# Mutating an antibody Fv against a bacterial thioredoxin family protein

The target was a bacterial thioredoxin family protein: MKIQVLHIEDCPNWQEAGDRVRLVLDSIGRGDVPVEFVLIRTEAEAVSSGFAGSPTILLDGQDLFPSQGNTADLACRVYLTERGFAGAPTVGQLERTLQEREALSGDRS

The starting Fv, numbered sequentially along each chain, was: VH: QVQLVQSGAEVKKPGASVKVSCKGSGYTITNDIIHWVRQAPGQRLEWIGEIFPKQGLTKYNQKFKGRVTLTVDISASTAYMELSSLRSEDTAVYYCARLDLRSSSDALDIWGQGTLVTVSS VL: DVVMTQSPLSLPVTPGEPASISCRSSQSLLLEKGKYLLNWYLQKPGQSPQLLIYGASNRASGVPDRFSGSGSGTDFTLKISRVEAEDVGVYYCMQSGQLPNTFGQGTKVEIK

The predicted pose of the binder on its target:
């Protein structure tokens, strides 16, 4: 399991997103999973990395929120939350999504 | 200098619609979430809804369900709020305000000057 | 909806004296670890609201340090250490932790 938080310099929400990812991973017993922060500087880097606005959170190269507020530009990303639009997903959203993805991985043995 | 500049005051009859504009001046509104808030005479501020201009994504206060539409024209750097089926209780000053996604605050840091909408019955 | 209750609703003050405004929410505004989704705005006479405090305790850019915010959970306070004539207006707290976002009734601060 590999978590990456892709971000740009102008959008500060990546720190909060990373903190929330770490909190959720610890709460589901995956303290062993590191969170890698990847700075995106160019459009070429954005295309090759799967960047969809800052922050983008990838699980094994796949966007955890592929339909929420995406942008191909080197720009800030918005997330659709129960609290309204925000610059990072909520702890609850991350918890549900990571549990769902881990359950799918657990089906394969 | 970043400003939100709103359209002028309007007088409407019950049952009509009103469309208020909110133009970003000195910047483009691409990285903003634009909120709309109103204030009836002598009343508290009331949240109407929010829009993310880049993708046209909206959330509305259910109190206004079916009567409010938020839109944006990115090329004009202008957000719009349209309120239909107007009633006398819709008489208020209507504000747009921004949340700047590049800021570490999650608050409305710049407000338009307000647009008075009067619904006379 | 989260109900926001301000006290007092009217606050006559003498310039140079401190002022304190209370805001209480019907539900906790805790976002995470010491972060609260509670903001304070000032609406000066004839003007639109302006941000004073975000996250319960952080002063917005350009706000004088005589303004401070504190509180946690459901109970929040805005303080003005020494009121100046330019501080008159209506003060509102706002919660952004649940849709619809909601405001307090307002506290009208005026010089007596």
């Amino acid at each position: 399991m590999k978590i990456q938080v892709l971000h740009i310099e102008d959008c500060p929400n990546w720190q909060e997103a990373g903190d929330r990812v770490r909190l959720v991973l610890d709460s589901i017993g995956r303290g062993d999973v590191p969170v890698e922060f990847v700075l995106i500087r160019t459009e070429a880097e954005a295309v090759s990395s799967g960047f969809a606005g800052s922050p983008t959170i990838l699980l094994d190269g796949q966007d955890l929120f592929p339909s929420q507020g995406n942008t191909a530009d080197l720009a800030c990303r918005v997330y659709l939350t129960e609290r309204g639009f925000a610059g990072a997903p909520t702890v609850g959203q991350l918890e549900r999504t990571l549990q769902e993805r881990e359950a799918l991985s657990g089906d394969r043995s | 200098q970043v400003q939100l500049v709103q359209s002028g005051a309007e007088v409407k009859k019950p049952g009509a619609s009103v469309k208020v504009s909110c133009k970003g001046s000195g910047y483009t509104i691409t990285n903003d979430i634009i909120h709309w808030v109103r204030q009836a005479p002598g009343q508290r501020l009331e949240w109407i809804g929010e829009i993310f201009p880049k993708q046209g994504l909206t959330k509305y206060n259910q109190k206004f369900k079916g009567r409010v539409t938020l839109t944006v024209d990115i090329s004009a750097s202008t957000a719009y709020m349209e309120l239909s089926s107007l009633r006398s209780e819709d008489t208020a000053v209507y504000y747009c305000a921004r949340l700047d996604l590049r800021s570490s605050s999650d608050a409305l840091d710049i407000w338009g000057q307000g647009t008075l909408v009067t619904v006379s019955s | 909806d989260v109900v926001m209750t301000q006290s007092p609703l009217s606050l006559p003050v003498t310039p140079g004296e401190p002022a304190s405004i209370s805001c209480r929410s019907s539900q906790s505004l805790l976002l995470e670890k010491g972060k609260y989704l509670l903001n304070w705005y000032l609406q000066k006479p004839g003007q639109s609201p302006q941000l004073l405090i975000y996250g319960a305790s952080n002063r917005a850019s350009g706000v004088p340090d005589r303004f401070s915010g504190s509180g946690s959970g459901t109970d929040f306070t805005l303080k003005i250490s020494r009121v100046e004539a330019e501080d008159v207006g209506v003060y509102y707290c706002m919660q952004s932790g649940q849709l619809p976002n909601t405001f307090g009734q307002g506290t009208k601060v005026e010089i007596k």

All structures and binding effects here were computed rather than measured, and may be mistaken.

## VH Ile33 to Thr, VH Glu50 to Asp, VL Gly97 to Ala

With these mutations, predicted binding weakened, and the starting design was kept. VH Glu50, in CDR-H2, had hydrogen bonded to the backbone of target Phe85. Asp still touched Phe85 but lost the bond, probably because it is shorter. VH Thr33 kept Phe85 but left target Val78, while VL Ala97, like Gly, only grazed target Arg83. The missing hydrogen bond was a plausible cost.

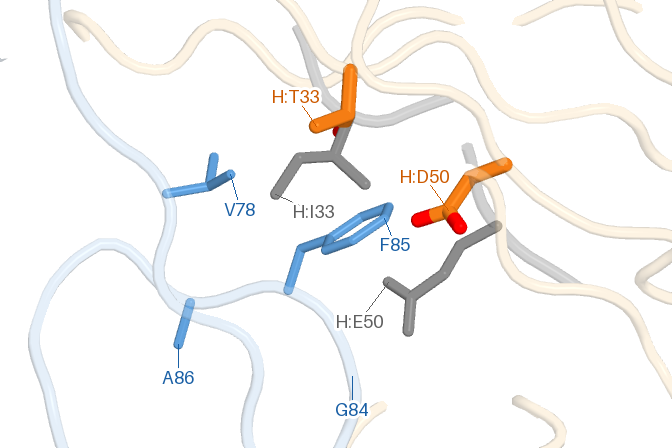
VH Ile33 to Thr and VH Glu50 to Asp near target Val78 and Phe85, with old side chains gray, new ones orange and target residues blue. Dashes in these pictures mark polar contacts in a single prediction; a bond that most other predictions lack is treated as absent in the text.

## VH Ile33 to Pro, VH Ile51 to Val, VH Arg102 to Ile

With this set, the binder was predicted to grip the target about as well as before, and the mutations were not kept. VH Pro33 preserved the contacts with target Val78 and Phe85, and VH position 51 stayed peripheral. In CDR-H3, VH Ile102 lay against target Pro12, whereas Arg had met Cys76. New contacts elsewhere, including a hydrogen bond from VH Lys54 to target Thr71, brought no net advantage.

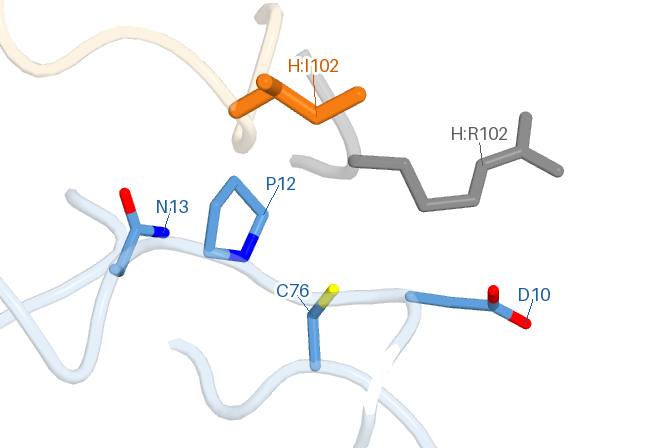
VH Arg102 to Ile near target Asp10, Pro12, Asn13 and Cys76.

## VH Glu50 to Tyr, VH Arg102 to Val, VL Gly97 to Asp

Computationally, this design bound far less favorably than the starting one, which remained the best. No reliable arrangement of the complex emerged, so contacts could not explain the drop. A bulky Tyr may have fitted poorly where VH Glu50 had bonded to the backbone of target Phe85.

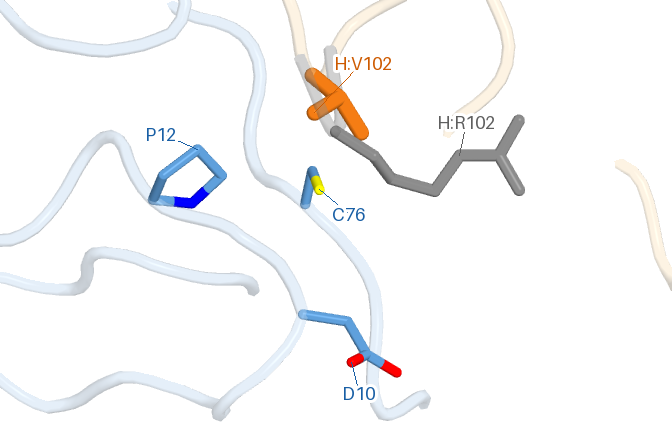
VH Arg102 to Val near target Asp10, Pro12 and Cys76.

## VH Ile33 to Leu, VL Ser96 to Gly, VL Asn101 to Trp

The predicted effect of these mutations was to improve binding, and all were carried forward. In CDR-L3, VL Asn101 had made no lasting contact, but Trp hydrogen bonded to the backbone of target Arg83. Its larger side chain can hold a donor farther out, a likely though unisolated source of the gain. VL Gly96 only brushed Arg83, as Ser had. VH Leu33 kept target Phe85 and gave up Val78, suggesting that this contact was dispensable.

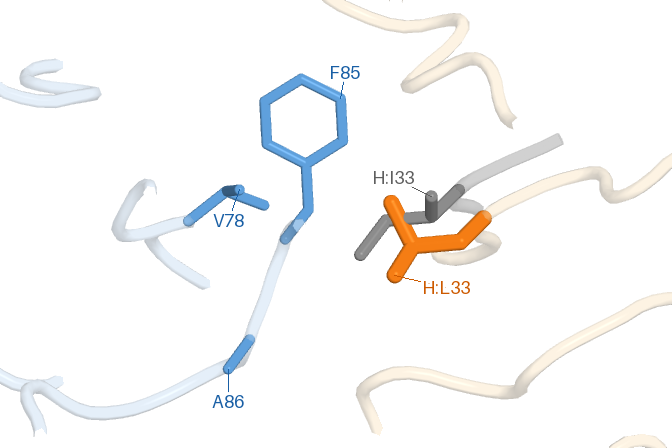
VH Ile33 to Leu near target Val78, Phe85 and Ala86.

## VH Asn31 to Leu, VL Leu99 to His

With this pair, modelled binding weakened relative to the best design so far, and both were dropped. VH position 31 had no steady contact either way. VL His99 kept Leu's packing against target Arg83 and Gly84 and added a hydrogen bond to the Arg83 backbone. However, VH Glu50 lost its bond to target Phe85, which may have outweighed the new one.

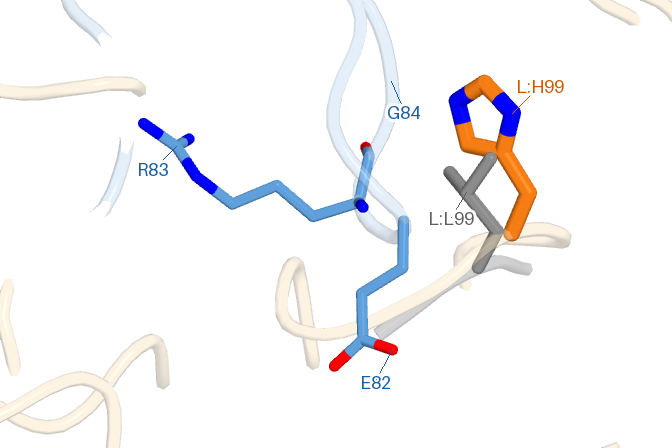
VL Leu99 to His near target Glu82, Arg83 and Gly84.

## VH Asp106 to Gly, VL Leu31 to Ile, VL Leu99 to Tyr

With these mutations, the binder was expected to grip far worse, and none was kept. Removing the side chain of VH Asp106 took a negative charge away from target Glu16, but also ended a salt bridge with target Arg83. VL Ile31 settled against Arg83, and VL Tyr99 spread along target Glu82 to Gly84 and bonded to the Phe85 backbone. Wider contact did not rescue the design. Gly may have loosened CDR-H3, or Tyr may have strained the fit.

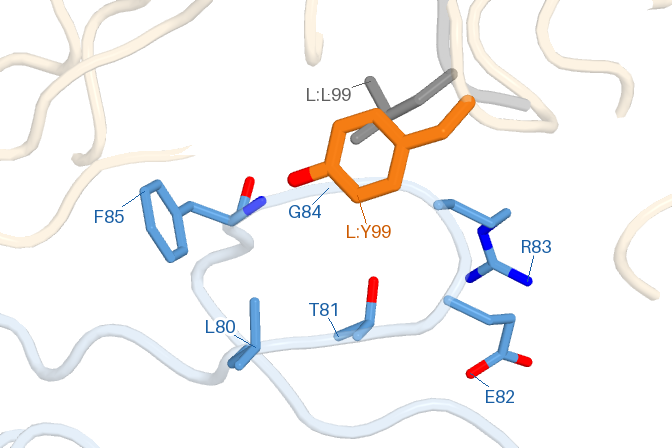
VL Leu99 to Tyr beside the target loop from Leu80 to Phe85.

## VH Leu33 to Met, VH Ser103 to Thr, VL Gly97 to Pro

In the computation, this design bound much less favorably than the best design so far and was set aside. The contacts did little to explain it: VH Met33 still met target Phe85, VH Thr103 skimmed target Pro12, and VL Pro97 skimmed target Arg83. Proline restricts the backbone and might have distorted CDR-L3.

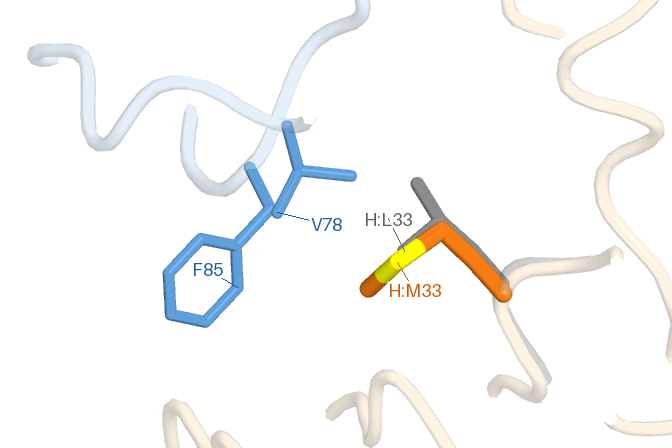
VH Leu33 to Met near target Val78 and Phe85.

## VH Asn31 to Glu, VH Phe52 to Ile, VH Leu101 to His

The effect of this combination was to reduce predicted binding sharply, so it was discarded. VH Phe52 had rested on target Val78, and VH Leu101 on target Cys76 and Val78, while VH Asn31 had no stable partner. The new complex could not be placed with confidence, so disruption of this nonpolar patch by a smaller Ile and a more polar His remained a guess.

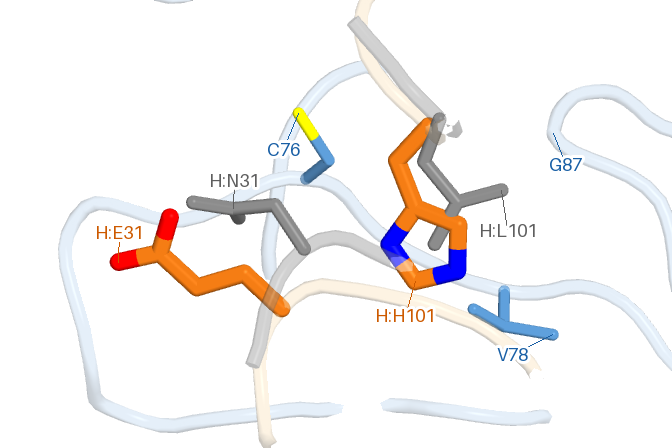
VH Leu101 to His and VH Asn31 to Glu, with target Cys76, Val78 and Gly87.

## VH Glu50 to Met, VH Leu101 to Thr, VL Leu99 to Asp

With these mutations, computed binding weakened, and the best design so far stood. VH Met50 touched target Phe85 but lacked the carboxylate that had bonded to its backbone. VH Thr101 kept target Cys76 but lost Val78 and the hydrogen bond to Asn13. VL Asp99 fell away from target Arg83 and Gly84. Although Asp is opposite in charge to Arg, this position seemed to be served better by packing.

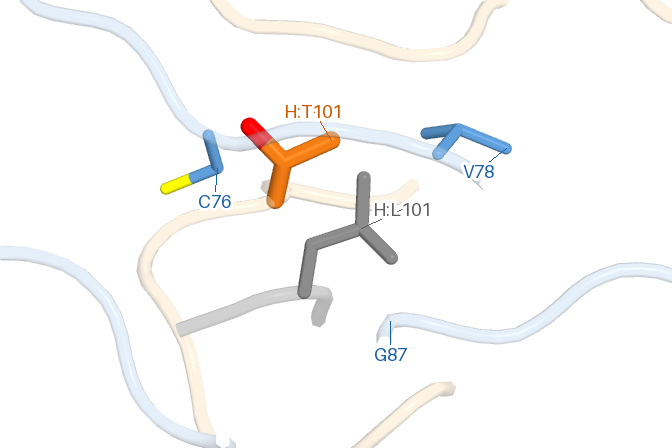
VH Leu101 to Thr near target Cys76, Val78 and Gly87.

## VH Leu57 to Thr, VH Leu101 to Asn, VH Arg102 to Lys

With this set, the binder's predicted grip was far worse, and nothing was carried forward. VH Thr57 still met target Phe85, and VH Lys102 leaned on target Cys76, which Arg had only grazed in the best design so far. VH Asn101 kept its backbone bond to target Asn13 but lost Cys76 and Val78, suggesting that a polar amide was a poor substitute for Leu there.

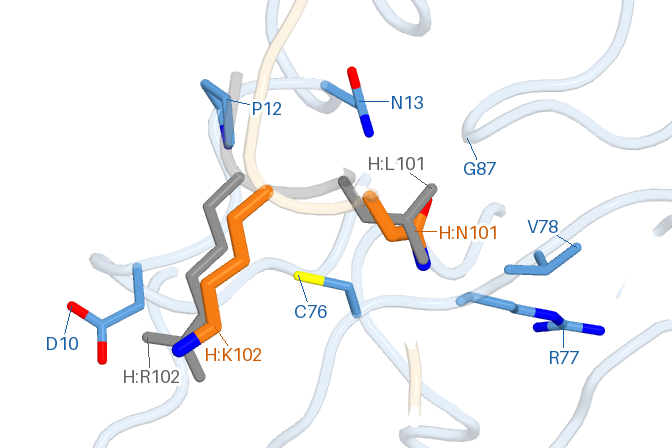
VH Leu101 to Asn and VH Arg102 to Lys near target Asn13, Cys76 and Val78.

## VH Leu57 to Ile, VL Leu31 to Ile

Computationally, this design bound comparably to the best design so far, which was retained. VH Ile57 kept a similar nonpolar contact with target Phe85. VL Ile31 pressed more closely on target Arg83, while VH Asp106 lost its salt bridge to that residue. These changes may have cancelled. Both had also occurred alongside VH Gly106 and VL Tyr99, so the lost bridge alone probably did not explain that earlier drop.

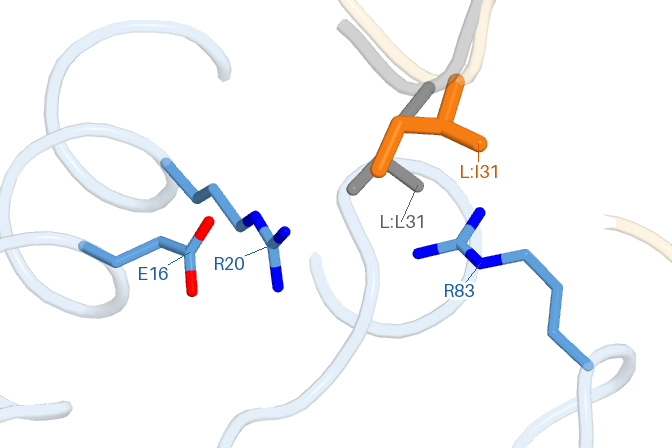
VL Leu31 to Ile near target Glu16, Arg20 and Arg83.

## VH Lys54 to Gly, VH Lys59 to Arg, VH Leu101 to Phe

What these mutations did to modelled binding was reduce it, and they were dropped. VH Phe101 kept Leu's contacts and extended to target Arg77, Ala86 and Gly87, while VH Arg59 stayed on target Leu80 and Phe85. But VH Gly54 lost the salt bridge with target Asp73, and neighboring VH Gln55 lost its bond to the backbone of target Asn70. These CDR-H2 losses may have exceeded any benefit from the larger ring.

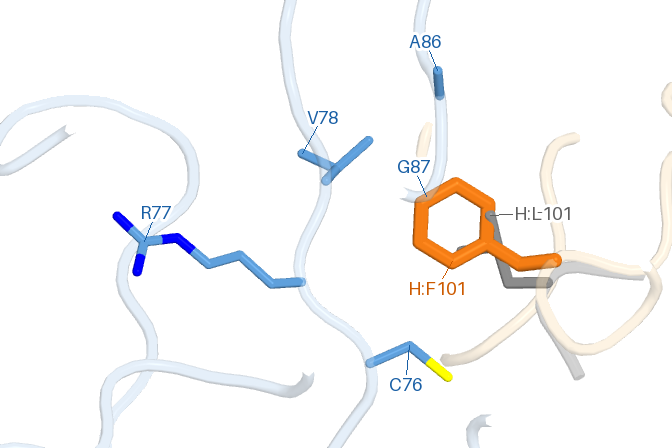
VH Leu101 to Phe near target Cys76, Arg77, Val78, Ala86 and Gly87.

## VH Ser104 to Thr, VL Glu32 to Asp, VL Gly97 to Ile

With these mutations, predicted binding improved, and this became the best design so far. VH Thr104, with its extra methyl group, packed against target Pro12, which Ser had hardly reached. In CDR-L1, the shorter VL Asp32 kept the salt bridge with target Arg20 while sitting clear of negatively charged Glu16. VL Ile97 made only glancing contacts, but nearby VL Leu99 gained a hydrogen bond between its backbone and that of target Glu82. Any of these could have helped.

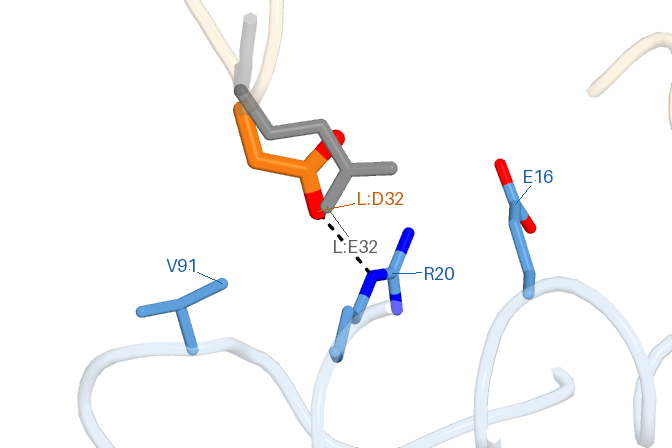
VL Glu32 to Asp near target Glu16, Arg20 and Val91.

## VH Lys54 to Arg, VL Lys33 to Pro

With this pair, the binder was predicted to grip better, and both mutations were kept. VH Arg54 preserved the salt bridge with target Asp73 and the contact with Ala75. VL Lys33 had lacked a steady partner, whereas Pro rested against Leu23 in a target helix, and VL Asp32 now also packed against target Arg20. Proline may have added nonpolar contact and steadied CDR-L1, though its effect was not separated from that of VH Arg54.

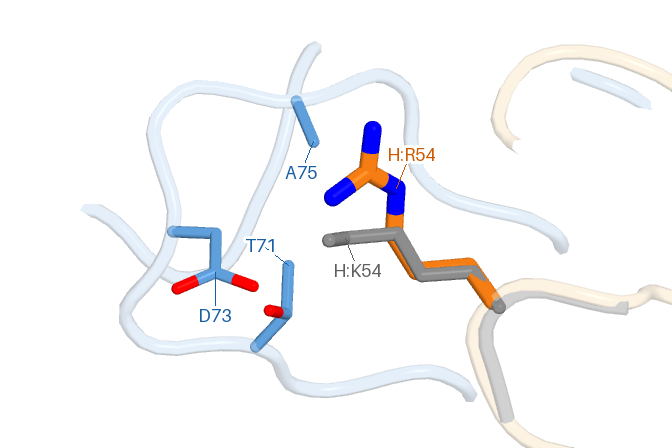
VH Lys54 to Arg near target Thr71, Asp73 and Ala75.

## The final design

The best design overall was: VH: QVQLVQSGAEVKKPGASVKVSCKGSGYTITNDLIHWVRQAPGQRLEWIGEIFPRQGLTKYNQKFKGRVTLTVDISASTAYMELSSLRSEDTAVYYCARLDLRSTSDALDIWGQGTLVTVSS VL: DVVMTQSPLSLPVTPGEPASISCRSSQSLLLDPGKYLLNWYLQKPGQSPQLLIYGASNRASGVPDRFSGSGSGTDFTLKISRVEAEDVGVYYCMQGIQLPWTFGQGTKVEIK

It carried VH Leu33, Arg54 and Thr104, with VL Asp32, Pro33, Gly96, Ile97 and Trp101. It was predicted to bind far better than the starting design, and its interface was modelled with confidence. VL Asp32 again lay near target Glu16, so relief of that repulsion was a doubtful reason for the gain.

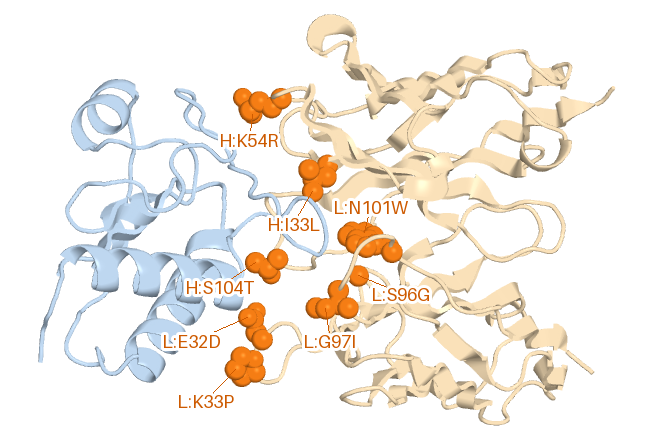
The final complex, with the target pale blue, the binder pale orange and the mutated side chains as orange spheres.

## What this target wants from a binder

The predictions favored nonpolar packing on the target's loops, with VH Leu33 and Leu57 against Phe85, VH Phe52 against Val78, and VH Leu101 against Cys76 and Val78. They also favored side chains able to hydrogen bond to the target's backbone: VH Glu50 at Phe85, VH Gln55 at Gly69 and Asn70, and VL Trp101 at Arg83, beside the packing of VL Leu99.

Around this core, the preferred designs held a positive residue at VH 54 for target Asp73, an acidic one at VL 32 for target Arg20, and VL Lys35 for target Glu16. Compact side chains at VH 104 and VL 33 added contact with target Pro12 and Leu23, respectively.

The predictions disfavored designs that replaced VH Glu50 or VL Leu99, made VH 101 polar, put Gly at VH 54 or 106, or put Pro or Asp at VL 97. Because these mutations came in combinations, each warning is tentative. Extra contacts often failed to help when established hydrogen bonds or salt bridges were lost in exchange.